# Designing a minibinder against a bacterial phosphohistidine phosphatase

The target was a bacterial phosphohistidine phosphatase.

Target sequence: MKKLILIRHAKSSWSNPLLDDFDRPLNKRGEKNAPFMAKVLNQKELKPDLIISSPAKRTKDTLNYFLDEFKDYKKKVRFDQSIYEAPYTNLLNVIKSVEKEYDTLFFIGHNPGINDLSDFLLNGFYKNIPTTGILKIDLDIDSWDEIEKGYGNLDFFLYPKMFICNLC

Its site combined a basic region (R8, K11, R29, K161), a hydrophobic patch (F36, F163, I164) and bordering lysines (K32, K39, K44). The binder had 88 residues, with three helices and an acidic loop between the second and third.

Starting binder: QSRGRRRSESLSEEEQEFMREMFNWDPEDAAELMRLAEEIDKLEEKIGSSDDDGGGETADQKELDELYDKAMDIAERMAEEAEALRQQ

In silico complex, binder last:
Amino acid sequence: MKKLILIRHAKSSWSNPLLDDFDRPLNKRGEKNAPFMAKVLNQKELKPDLIISSPAKRTKDTLNYFLDEFKDYKKKVRFDQSIYEAPYTNLLNVIKSVEKEYDTLFFIGHNPGINDLSDFLLNGFYKNIPTTGILKIDLDIDSWDEIEKGYGNLDFFLYPKMFICNLC
Amino acid sequence: QSRGRRRSESLSEEEQEFMREMFNWDPEDAAELMRLAEEIDKLEEKIGSSDDDGGGETADQKELDELYDKAMDIAERMAEEAEALRQQ
């Protein structure tokens, strides 16, 4: 059983037009949502074997808030440039190359790649994953390279707004 | 699919139980959250964007971020109180 936790970076800032896209930091809303959603995820008591992240500023900032809750796992982080603003096929290729011995993977990336990857794995999810959205997909496989379209089973989808509108 | 962007999606019973266990429920805080959630819904519908990390900082977007800030302050407090009770 492989467990894939897809995490979209928290809301980023557009206030400084002189920054390259790669260097855009989180905005105030993102800085508040990231640590909250990290605490939410930590309550699921998941133990990542590997954490893969895009190296962009906004994904690194999001990752750092998650590592504050998952502090024993700081040495399990791997950055991969091919995730940055990439189509889902790049994300899939990165995931399929993960070593067989790793069972639980946190994966921090960008839309639309995260949306499209979830659609591919779930044979249609068709929901927008908002910033700091977290999607856990279970895969009944022995090796990551066995992933095919529709092999995922949705466990949970968590996002900041659901905790604002408690029972919406 | 822009139609799938609505925030009012139903929660499963397992999700509802997770939410209840995560928060120290206070009726006054819950009522304020519901009021803020309604304002957020109306403003998001007015904006009409399918993605919450879109470019630019319009007045409506700044107002939306302020509403989220207020709502998240309440949610954080409720969650911190529940966590503190579990740690006793």

All structures and outcomes here came from prediction, and none from experiment. Each step was compared with the working design, the best so far. Changes always refer to binder residues.

## Step 1: D69→A

In helix 3, D69 formed a salt bridge with target K32. With alanine there, the design was predicted to bind better, and the change was kept. A69 only grazed K32, but binder D73 now packed against that lysine, and binder D65 against target K11. The aspartate may have been redundant beside D73, and alanine also favors helices.

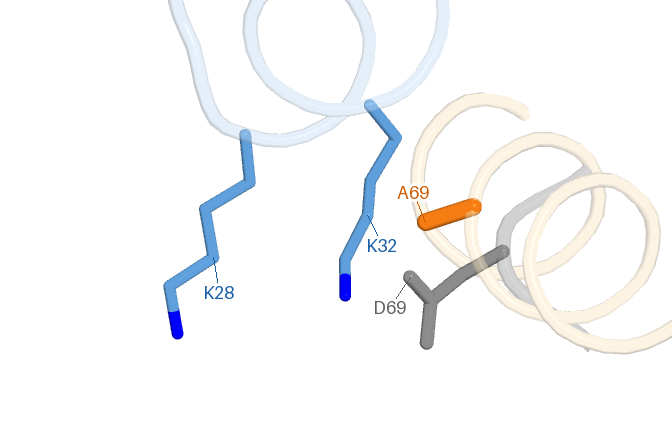
D69→A near target K28 and K32, with the old side chain gray, the new one orange and target residues blue. Throughout, dashed lines are the polar contacts of just the one model drawn; the text goes by what most predictions agree on, which may be fewer bonds.

## Step 2: S8→N, S10→D, E28→A

S8, in the opening loop, rested on target C168, while S10 and helix 2's E28 had no lasting partners. Predicted binding was about the same, so the working design stood. None of the replacements held a contact, suggesting that these positions mattered little.

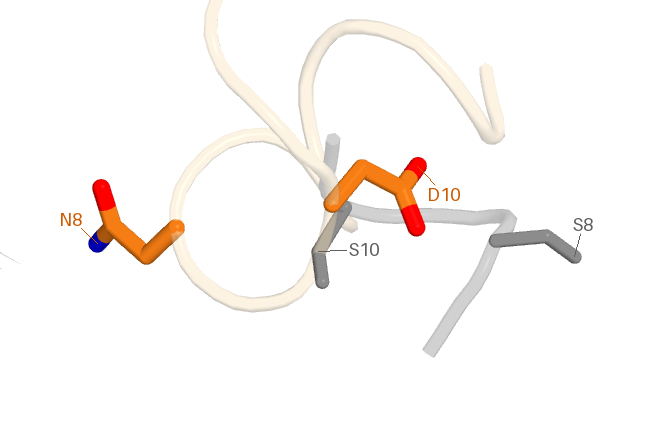
S8→N and S10→D, with the old binder overlaid on the new pose and no target residue close enough to draw.

## Step 3: L11→Y, D53→H, A75→F

Loop residue L11 lay against target M162, D53 hydrogen-bonded to target S12 and touched T131, and A75 in helix 3 met target F36. The variant was predicted to bind about equally well and was set aside. In a shifted pose, Y11 also reached N166 and F75 added F163 and I164, while H53 held no contact. Added packing may have offset the lost hydrogen bonds.

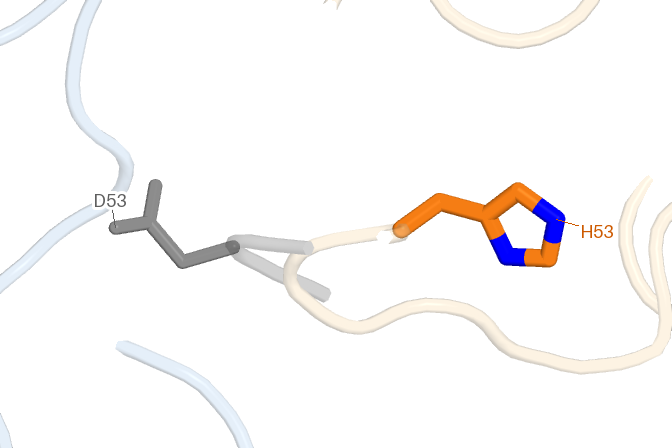
D53→H, with the old binder overlaid on the new pose and no target residue within drawing range.

## Step 4: F18→Y, E44→Y, D53→N

F18 in helix 1 packed against target V40, Q43, K44 and F163. E44 in helix 2 paired with target K161, and D53 bonded to S12. This combination was predicted to bind far worse and was dropped. The binder docked differently, with Y18 at target F157 and M162, Y44 on R29, and N53 only skimming the surface. Removing two acids facing a basic site could have contributed.

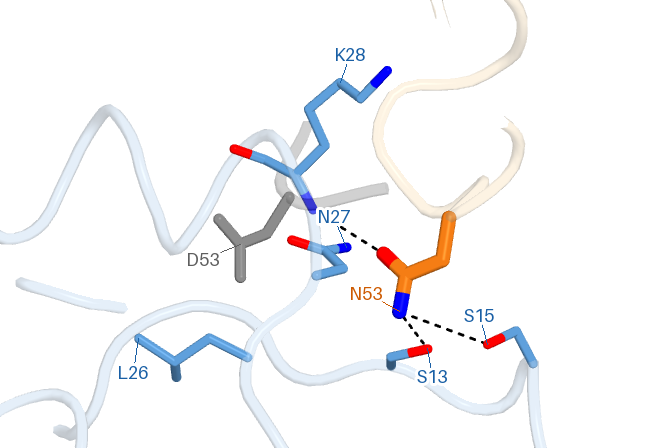
D53→N near target S13, S15, L26, N27 and K28, with the old binder overlaid on the new pose.

## Step 5: F18→R, D41→Y, D51→V

These changes replaced F18 on the hydrophobic patch, helix 2's D41, paired with target K161, and loop residue D51, paired with target R8. The model predicted worse binding, and none was retained. R18 just brushed Q43, Y41 and V51 had no stable partners, and binder M22 and F23 left target F36 as the pose shifted. Losing both packing and salt bridges was probably costly.

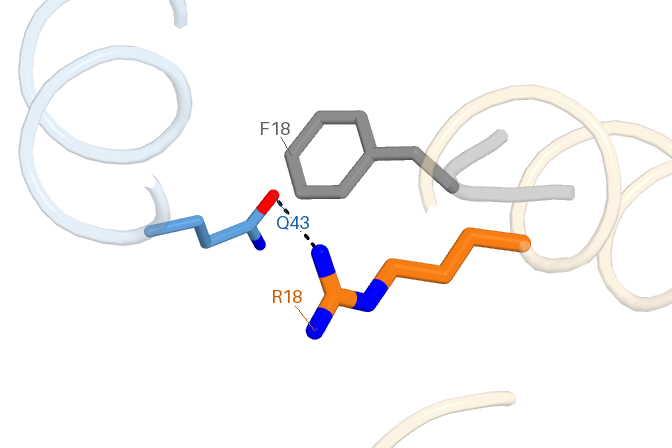
F18→R beside target Q43, with the old binder overlaid on the new pose.

## Step 6: Y68→R, A71→S, A75→S

Along helix 3, Y68 lay against target R29, K161 and I164, A71 against I164, and A75 against F36. Predicted to bind far worse, the variant was discarded. It could not be placed reliably on the target. Arginine may have been repelled by R29 and K161, while the serines made a nonpolar face more polar.

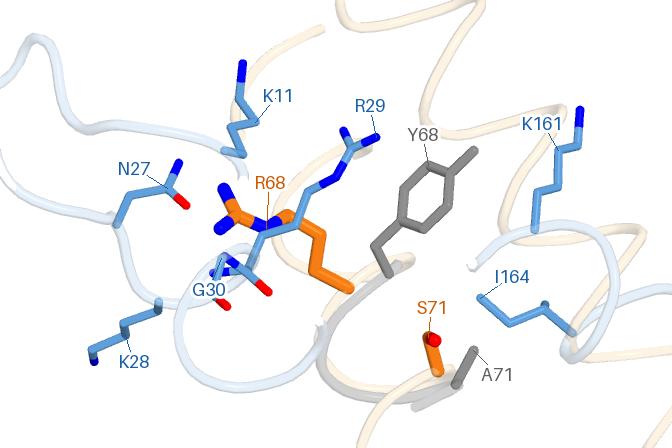
Y68→R and A71→S overlaid on the earlier pose, near target R29, K161 and I164.

## Step 7: S8→D, L33→W, D53→Y, M72→Y

S8 touched target C168, helix 2's L33 met I164, and D53 bonded to S12. M72 in helix 3 spanned target K32, N33, F36, P160 and I164. The set was predicted to bind worse and was not adopted.

D8 lost its contact and Y53 leaned on K11. W33 added F163 and L167, and Y72 bonded to the backbone of P160 and K161. However, the pose moved and binder D41 lost its salt bridge, so the added bulk may have displaced useful contacts.

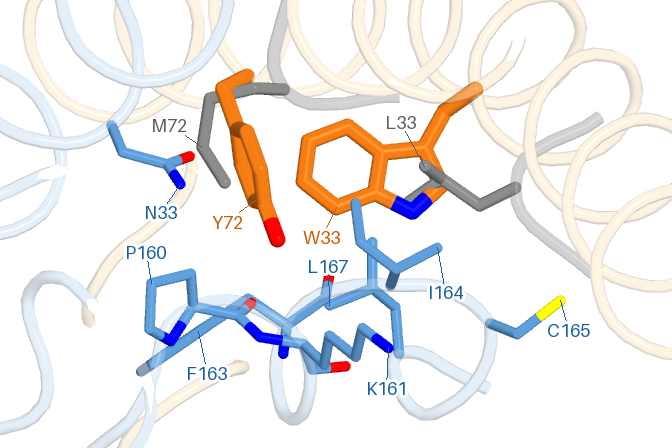
M72→Y and L33→W among target N33, P160, K161, F163, I164 and L167.

## Step 8: E44→L, S50→A, A71→Q

E44 paired with target K161, loop residue S50 grazed N128, and A71 sat against I164. Binding was predicted to be far worse, leaving the working design unchanged. No dependable pose emerged. Leucine could not supply the salt bridge, and glutamine may have crowded I164. Neither position 44 nor 71 was ever changed alone, so the cause stayed uncertain.

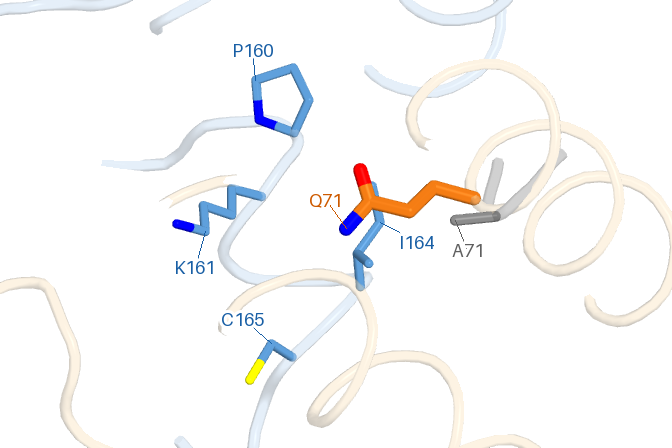
A71→Q overlaid on the earlier pose, beside target P160, K161, I164 and C165.

## Step 9: W25→N, M72→A, E76→M

Loop residue W25 touched target N166, M72 stretched from K32 to I164, and E76 in helix 3 paired with target K39. The result was predicted to bind better and became the working design.

N25 held no contact, A72 kept only K32 and N33, and M76 covered P35, F36 and K39. The pose shifted, bringing binder E14 and E15 into salt bridges with target K44. Moving the methionine one turn along may have suited the surface around F36, though no change was isolated.

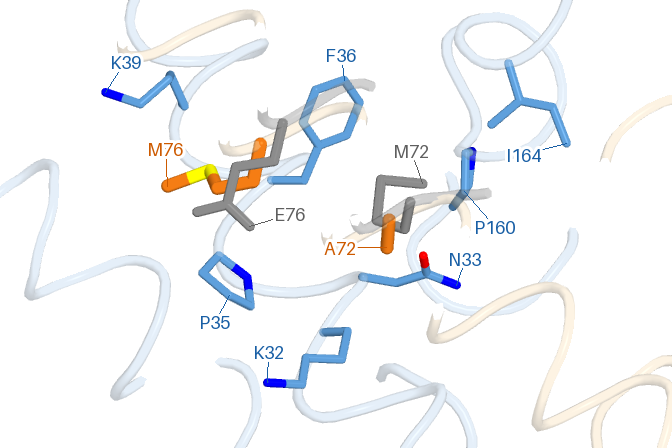
M72→A and E76→M facing target K32, N33, P35, F36 and K39.

## Step 10: D65→R

D65 in helix 3 formed salt bridges with target K11 and R29 and a hydrogen bond with N27. This change alone was predicted to make binding far worse and was rejected. The model found no trustworthy placement, probably because a long positive side chain now faced the positive residues that aspartate had balanced.

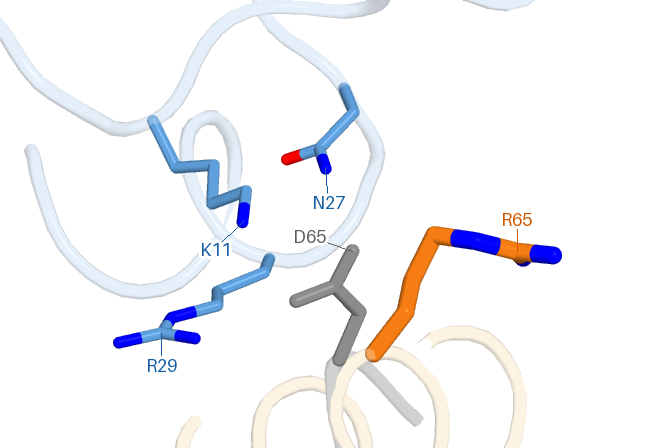
D65→R overlaid on the earlier pose, beside target K11, N27 and R29.

## Step 11: E15→K

E15 in helix 1 paired with target K44 and packed against L158 and F163. The prediction showed little difference in binding, and glutamate stayed. K15 instead touched M162 and bonded to the backbone of C165 and C168. This edge of the site apparently offered alternative partners.

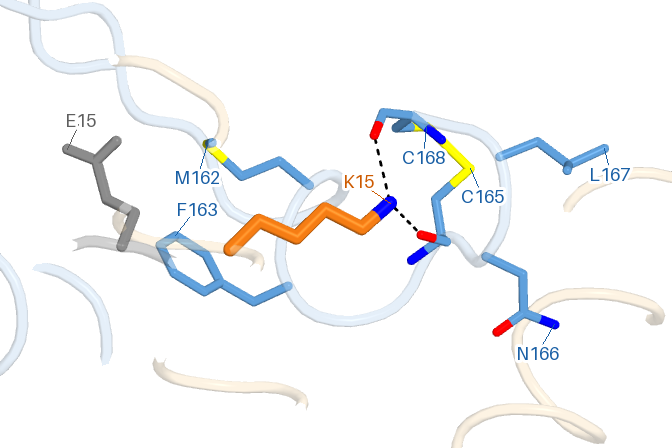
E15→K near target M162, C165 and C168, with the old binder overlaid on the new pose.

## Step 12: A72→R

A72 rested against target K32 and N33. The arginine variant was predicted to bind far worse, so alanine remained. No reliable pose was obtained. Since methionine had been accommodated earlier, positive charge near K32 seemed a likelier cause than size alone.

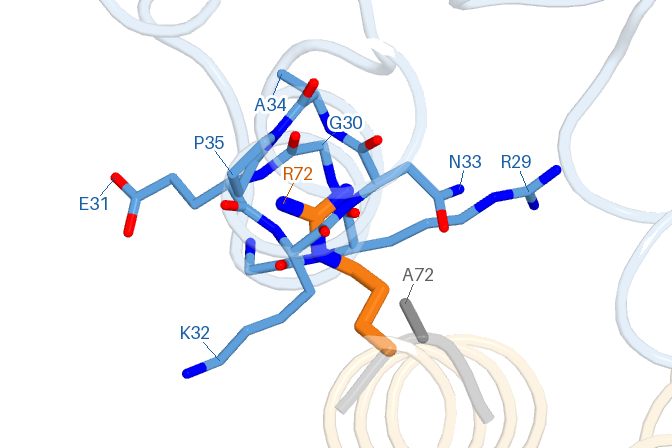
A72→R overlaid on the earlier pose, near target R29, K32 and N33.

## Step 13: S10→D, G55→D, A79→L, E83→L

In the loops, S10 grazed target M162 and G55 grazed W14. In helix 3, A79 only just reached target F36 and K39, and E83 paired with K39. Together the changes were predicted to improve binding, and all were carried forward.

The aspartates made little contact, whereas L79 packed against F36 and K39, and L83 against K39 and Q43. The leucines plausibly extended the nonpolar face, using lysine's hydrocarbon stem as a surface. Binder D51 also gained salt bridges to target K11 and R29, which may have helped.

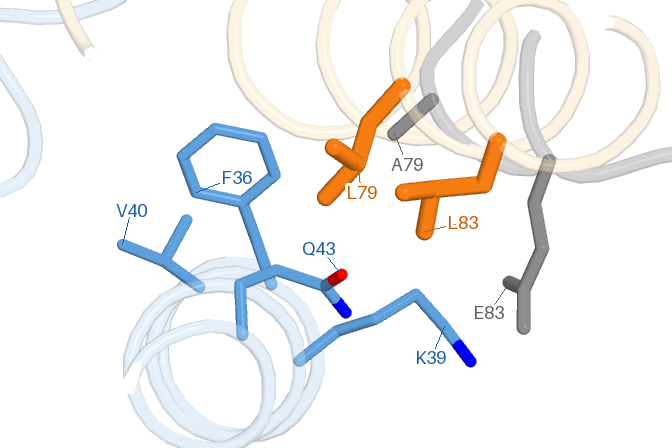
A79→L and E83→L beside target F36, K39, V40 and Q43.

## Step 14: E15→D, R35→A, D51→F

E15 paired with target K44, and helix 2's R35 had no steady partner. D51 bridged target K11 and R29, bonded to R8 and T131, and touched P130. Predicted binding hardly moved, and the variant was not kept. D15 preserved the salt bridge, A35 stayed free, and F51 packed against P130 and K161. That packing, with binder D65 regaining K11, may have compensated for the lost polar contacts.

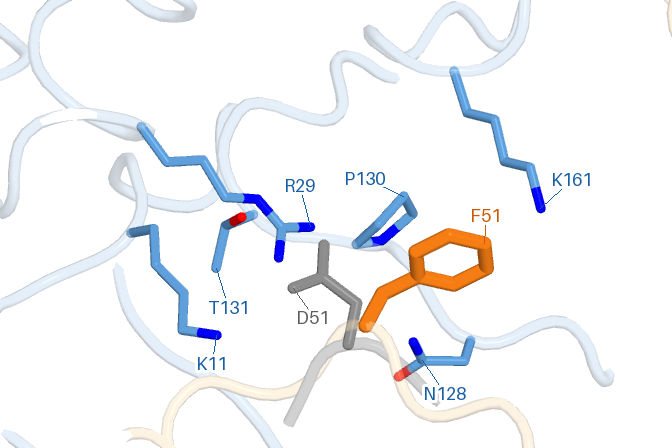
D51→F among target K11, R29, P130, T131 and K161.

## Step 15: I40→A, A69→G, D73→E, A75→S

I40 in helix 2 lightly touched target K161 and I164. A69 met target K28, D73 paired with K32, and A75 met F36. The variant was predicted to bind much as before, and the working design was retained. A40 lost contact and G69 brushed R29 and K32, while E73 and S75 kept their partners. Serine's tolerance here suggested that position 75 alone did not explain step 6.

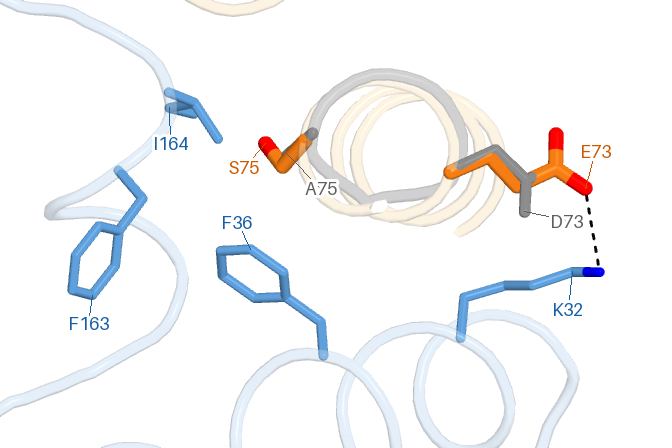
A75→S and D73→E near target K32, F36, F163 and I164.

## Step 16: F18→L, D51→F, D52→G

F18 by now had no stable contact. D51 held its polar network around target K11, R29 and T131, and D52's backbone bonded to K11. The changes were predicted to give better binding and were adopted.

L18 remained unengaged. F51 packed against target P130, Y159 and K161, and the backbones of F51 and G52 both bonded to R29. Because D51→F had brought no gain in step 14's combination, glycine may have let the loop settle around the ring, although F18→L could also have contributed.

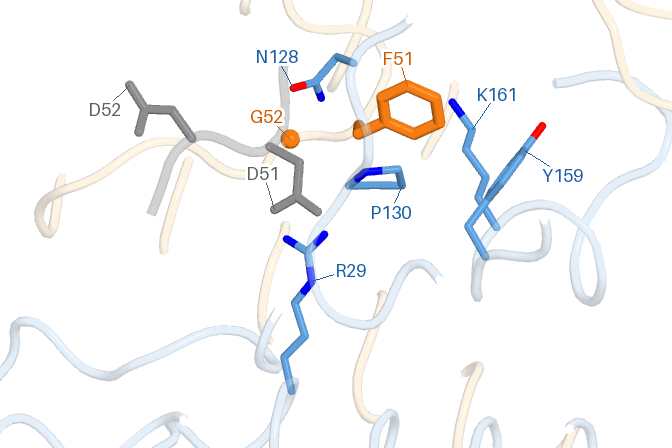
D51→F and D52→G near target R29, P130, Y159 and K161, with the old binder overlaid on the new pose.

## The resulting design

Step 16 gave the best design overall, combining the changes from steps 1, 9, 13 and 16. It was predicted to bind far better than the start, with a confidently modelled interface.

Final binder: QSRGRRRSEDLSEEEQELMREMFNNDPEDAAELMRLAEEIDKLEEKIGSSFGDGDGETADQKELDELYAKAADIAMRMLEEALALRQQ

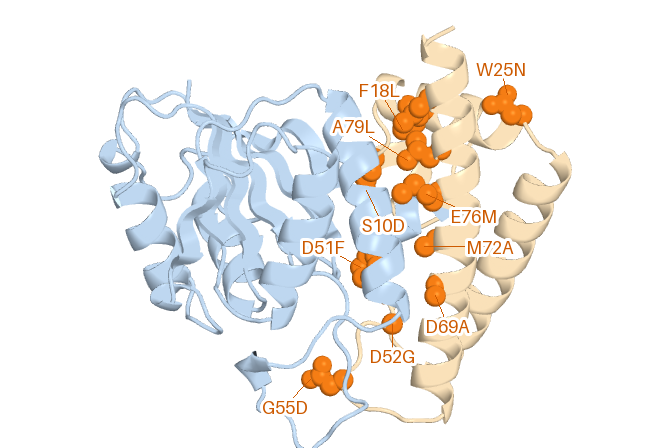
The final complex, with the target pale blue, the binder pale orange and side chains differing from the start as orange spheres.

## What this target wants

The predictions favored acids facing the target's basic residues, most clearly binder D65 against K11 and R29. In the final model, binder E44 also paired with K161, D53 with R8 and R29, D73 with K32, and E14 and E15 with K44, although position 15 was forgiving.

They also favored a nonpolar face on helix 3: Y68 and a small A71 against target I164, alanine at 69 and 72, and M76, L79 and L83 along target F36, K39 and Q43. In the loop, F51 beside a flexible G52 suited target P130, Y159 and R29. Most of these preferences came from grouped changes.

The clearest thing to avoid was arginine at 65 or 72. More tentatively, the predictions disfavored losing the acid at 44, arginine at 68 and polar residues at 71.